User: A phenylalanine on a helix of the bacterial regulatory protein RecX offers its ring to a small helical binder. What surrounds it?

The target sequence: MEKSKSKDSKSFAAALRVLSRRDRSETELRQKLEQFGFSLSAIDTAIAKCREYNYLNDERYALERARSFMRSGRGVGVKIMFDLRRRGIDELTAQHAVEAAAAEFSPTQILHEQLNRRFPTFNYDTANAQERRRVVSFFQRRGFGLEAIFQVVKQNQLDH

The starting minibinder: MSERTRREYEELVRQLAEKTGFTEEDMREIFANSRRELAAFGPGDDDALLAAMRSLLRALNRR

Expert: That is the target's Phe150, part of a nonpolar patch with Val136 and Leu146. Arg132, Arg133, Gln140 and Glu147 border the patch, while Val78 and Met81 form a second one. All structures and binding outcomes here come from computation, not measurement. Each design is compared with the template, meaning the best binder so far.

User: Does pairing Thr20Tyr with Phe31Tyr compromise recognition of the target?

Expert: Yes, predicted recognition is compromised. In the template, Thr20 rests on the target's Phe150 and makes backbone hydrogen bonds with Tyr124 and Arg132, while Phe31 lies against Leu146. The variant has no reliable modelled placement. Extra bulk at 20 or a hydroxyl beside Leu146 could be responsible.

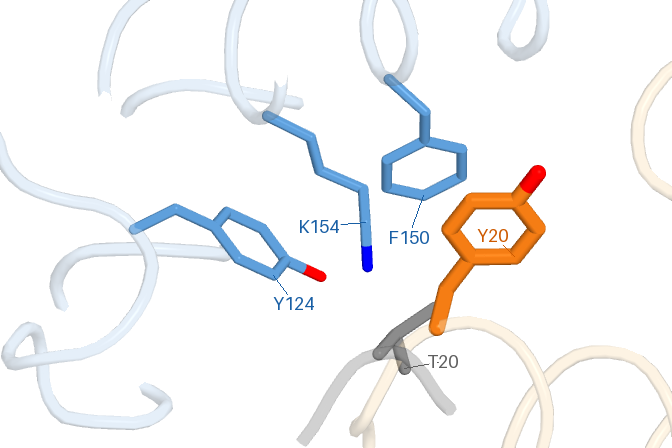
Thr20Tyr near the target's Tyr124, Phe150 and Lys154, with the old side chain gray, the new one orange and target residues blue. In every panel, a dashed line is a polar contact in that particular model; the description keeps to bonds found in a majority of the models.

User: If you tried Asp26Lys with Leu60Phe, what would you anticipate?

Expert: A decline in predicted binding, with no clear bound arrangement. Asp26, in the binder's second helix, forms a salt bridge with the target's Arg133, which lysine would probably repel. The larger ring at 60 might also crowd the target's Lys154, so neither substitution can be singled out.

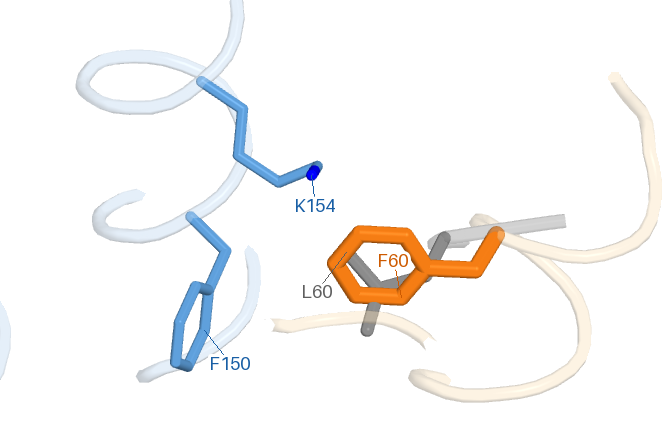
Leu60Phe overlaid on the earlier pose, beside the target's Phe150 and Lys154.

User: Does binding survive Lys19Gln intact?

Expert: Yes, it is predicted to stay intact. Both side chains only graze the target's Lys154, so the charge at this first-helix position seems to matter little. The template stays.

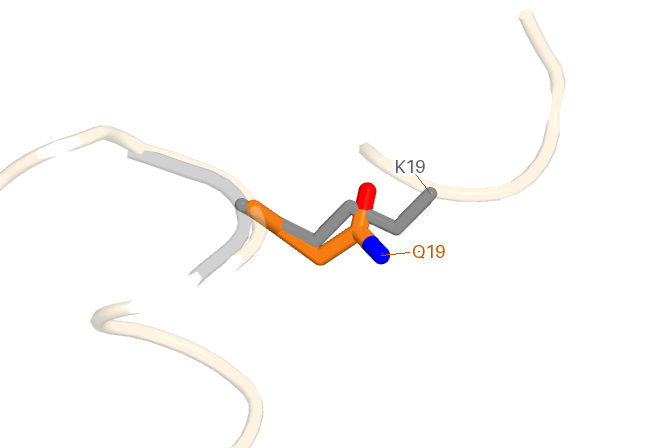
Lys19Gln, with no target residue near enough to draw.

User: Is Gly21Asp expected to keep, gain or lose binding?

Expert: Likely to keep it. This loop position trades a backbone hydrogen bond with the target's Arg132 for a salt bridge to it, and the binder's Ala40 picks up Phe82. Exposed salt bridges often add little, because water already satisfies both charges. The substitution is not kept.

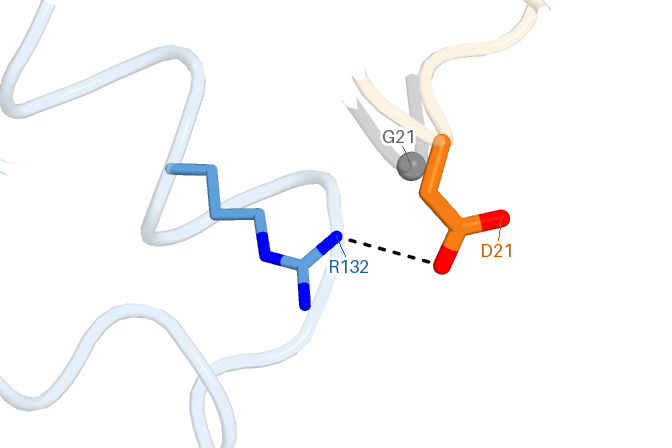
Gly21Asp beside the target's Arg132.

User: Does Ile30His compromise recognition?

Expert: Yes, recognition is expected to suffer. Ile30, in the second helix, touches the target's Leu146 and makes a backbone hydrogen bond with Gln140. Histidine yields no dependable complex, plausibly because its polar ring suits this greasy patch poorly.

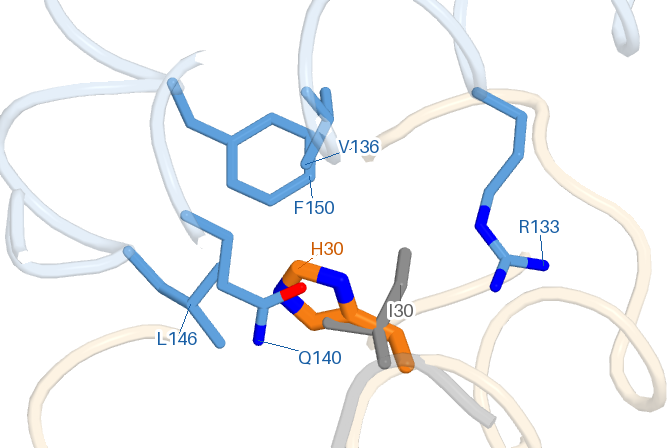
Ile30His overlaid on the earlier pose, among the target's Val136, Gln140, Leu146 and Phe150.

User: What would you anticipate from Leu56Lys?

Expert: A predicted decline. From the third helix, Leu56 nestles against the target's Leu146, Glu147 and Phe150. With lysine, the binder finds no convincing position. Burying a charge probably costs more than any attraction to Glu147 returns.

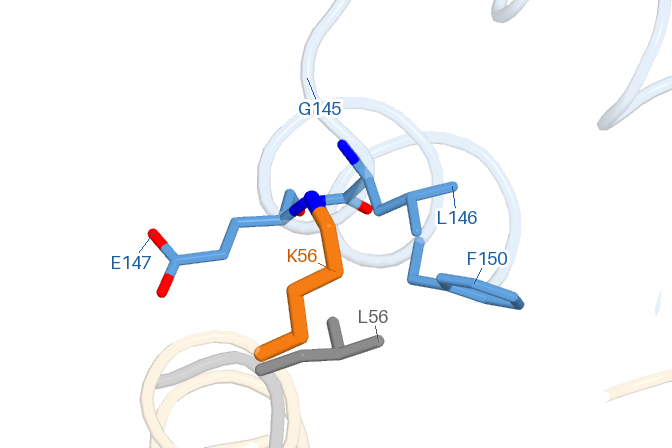
Leu56Lys overlaid on the earlier pose, by the target's Leu146, Glu147 and Phe150.

User: Does binding survive Lys19Phe with Ser55Asp?

Expert: No, modelled binding weakens, and the placement becomes uncertain. Ser55 hydrogen bonds to the target's Glu147, so aspartate would bring two negative charges together. That is a reasonable suspect, but phenylalanine at the peripheral position 19 may contribute too.

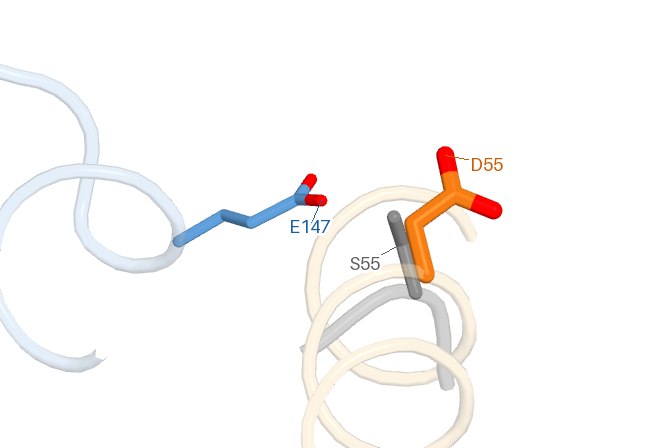
Ser55Asp beside the target's Glu147.

User: Should Glu29Tyr with Asn33Asp keep, gain or lose binding?

Expert: It is likely to lose binding. In the template, Glu29 forms a salt bridge with the target's Arg133, and Asn33 brushes Gln140. Tyrosine cannot make that bridge, and aspartate cannot donate a side-chain hydrogen bond. With no trustworthy complex to inspect, the cause stays open.

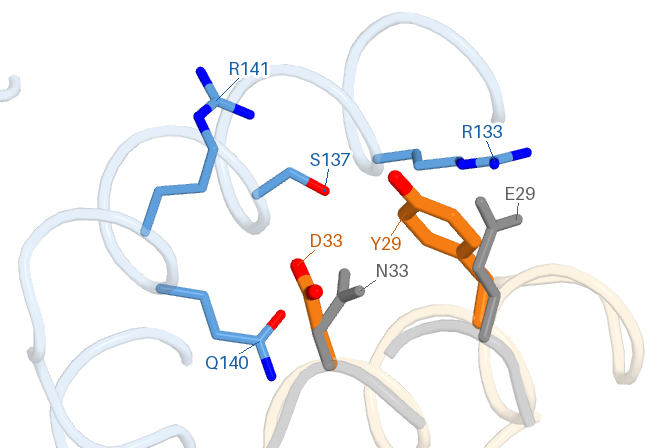
Glu29Tyr and Asn33Asp near the target's Arg133, Ser137, Gln140 and Arg141.

User: Does Phe22Tyr compromise recognition?

Expert: Yes, according to the prediction. Phe22 reaches from the binder's loop to the target's Arg132, Val136 and Phe150. One added hydroxyl leaves no settled binding mode, suggesting that this pocket lacks room or a polar partner for it.

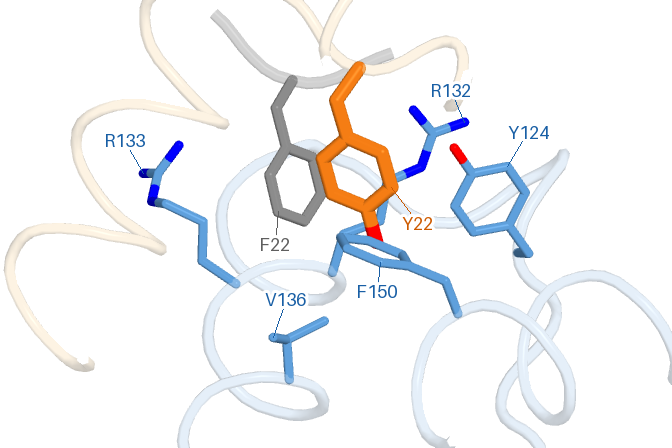
Phe22Tyr among the target's Tyr124, Arg132, Arg133, Val136 and Phe150.

User: What outcome would you anticipate for Arg63Gln?

Expert: An improvement in predicted binding. The binder's terminal arginine has no lasting contact, whereas glutamine lightly touches the target's Phe150, Gln151 and Lys154. Such faint contacts explain little, though removing a positive charge near Lys154 may help. This design becomes the template.

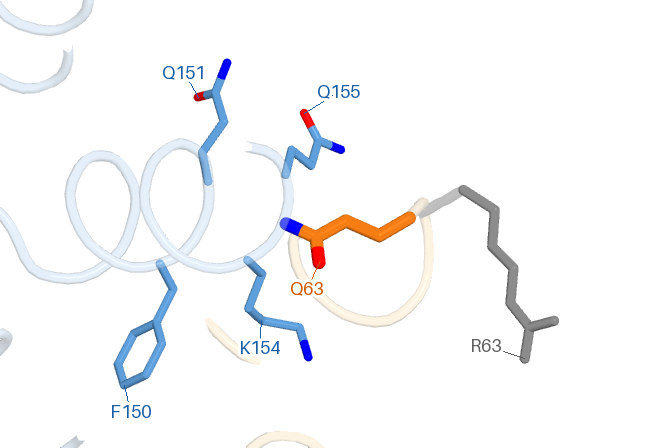
Arg63Gln near the target's Phe150, Gln151, Lys154 and Gln155.

User: Does binding survive Ile30Leu with Ser34Glu?

Expert: Yes, and it is predicted to improve. Leu30 keeps isoleucine's contacts and also reaches the target's Val136 and Phe150. Position 34 gives up its hydrogen bond to Gln140, instead lying against Leu146 and bonding to its backbone. The binder's Asn33 now bonds to Gln140, while Glu29 loses Arg133. Fuller coverage of the nonpolar patch and the new hydrogen bonds could both help, and both substitutions carry forward.

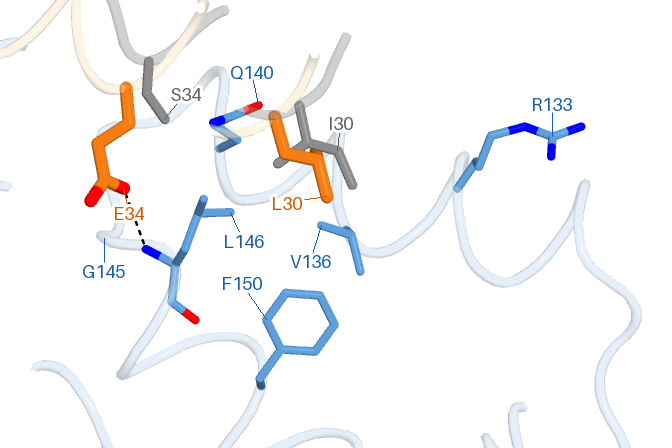
Ile30Leu and Ser34Glu by the target's Val136, Gln140, Leu146 and Phe150.

User: Is Asp26Glu with Ala59Gly expected to keep, gain or lose binding?

Expert: Likely to keep it. The longer acid loses the salt bridge and only skims the target's Arg133, and glycine gives up alanine's contact with Glu147. Neither interaction appears essential here, but the template is unchanged.

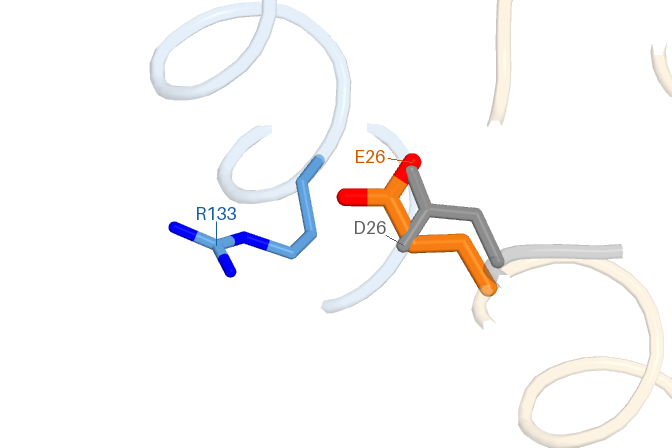
Asp26Glu beside the target's Arg133.

User: Does Arg7Pro with Glu37Gln compromise recognition?

Expert: No, predicted recognition improves. Position 7, in the first helix, stays clear of the target. Gln37 loses glutamate's salt bridge with the target's Lys79, keeps Val78 and adds Gly143. Nearby, the binder's Ala40 gains Val78, and Phe41 gains Gly77 and Gln95. A neutral side chain may let this helix settle closer, although proline could act indirectly by reshaping the binder. Both enter the template.

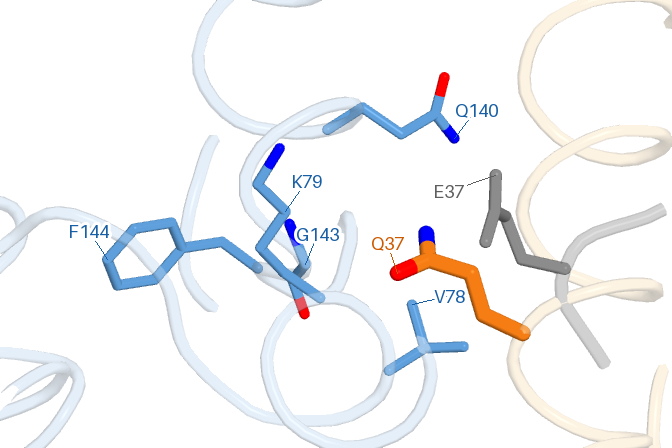
Glu37Gln near the target's Val78, Lys79, Gln140 and Gly143.

User: What would you anticipate from Ala40Val?

Expert: A predicted improvement. Alanine, in the second helix, reaches only the target's Val78, while valine also meets Met81 and Phe82. Its additional methyl groups seem to fill spare room on this hydrophobic surface. The binder's Ala59 also gains Gln151, and Val40 joins the template.

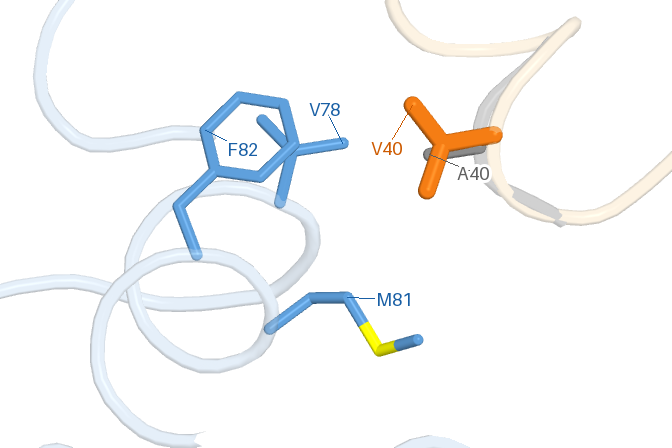
Ala40Val against the target's Val78, Met81 and Phe82.

User: Does binding survive Thr5Ala with Phe31Ile?

Expert: Yes, it is computed to remain intact. Position 5 has no steady hold on the target either way, and Ile31 largely withdraws from Leu146. The binder's Leu60 and Gln63 engage Phe150 as Leu30 lets go of it, so contacts seem merely to be redistributed. Neither substitution is kept.

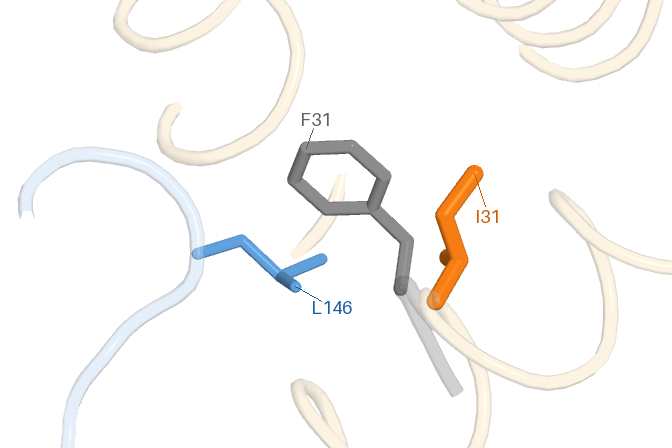
Phe31Ile beside the target's Leu146.

User: Should Phe31Ile with Leu38Met keep, gain or lose binding?

Expert: It is likely to keep it. Ile31 again only grazes the target's Leu146, and neither residue at 38 makes a lasting contact. Phe150 loses the binder's Leu30 and Leu56 but gains Leu60. The ring at 31 looks dispensable, though the template retains it.

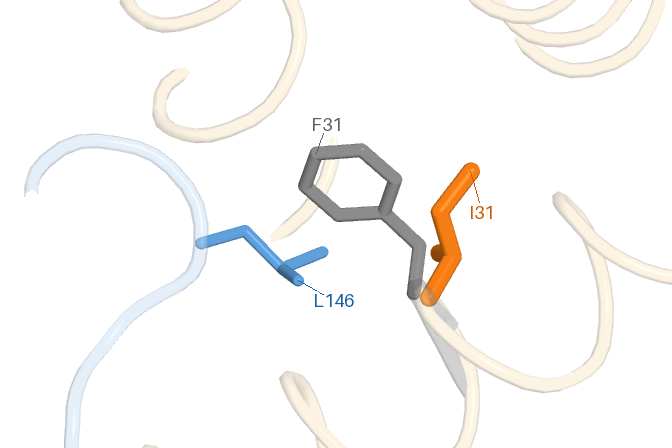
Phe31Ile, from the design with Leu38Met, near the target's Leu146.

User: Does Phe22Leu compromise recognition?

Expert: No, predicted recognition is unaffected. Leucine keeps the target's Arg132, Arg133 and Phe150, loses Tyr124 and Val136, and adds Ala129. Among other shifts, the binder's Glu29 regains its bridge to Arg133. Given the tyrosine result, this pocket seems to want a nonpolar group, aromatic or not. The template stays.

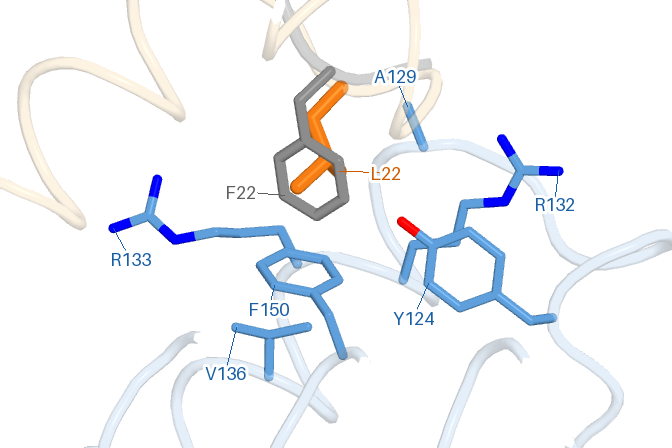
Phe22Leu among the target's Tyr124, Ala129, Arg132, Arg133, Val136 and Phe150.

User: Which design comes out best overall?

Expert: The one carrying Arg7Pro, Ile30Leu, Ser34Glu, Glu37Gln, Ala40Val and Arg63Gln. It is predicted to bind far better than the starting design, with a confidently modelled interface.

Its sequence: MSERTRPEYEELVRQLAEKTGFTEEDMRELFANERRQLAVFGPGDDDALLAAMRSLLRALNRQ

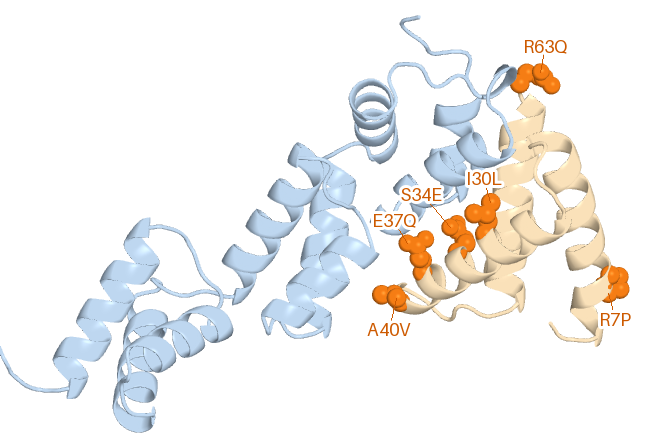
The final complex, with the target pale blue, the binder pale orange and side chains that differ from the start as orange spheres.

User: What does this target want from a binder?

Expert: The predictions favor nonpolar cover for both patches. Binder positions 22, 30 and 56 engage the target's Val136, Leu146 and Phe150, with phenylalanine or leucine at 22 and leucine at the other two. Val40 and Phe41 cover the patch around the target's Val78 and Met81.

Around these, the favored binder has Asn33 bonding to the target's Gln140, Glu34 to the backbone of Leu146, and Ser55 to Glu147, with neutral glutamines at 37 and 63. Support for Leu30, Glu34 and Gln37 comes only from paired substitutions. Individual salt bridges at the rim appear to matter less than nonpolar packing.

The predictions argue against polar or charged groups in the central patch, namely tyrosine at 22, histidine at 30 and lysine at 56. More tentatively, they also discourage placing like charges opposite the target's Arg133 or Glu147.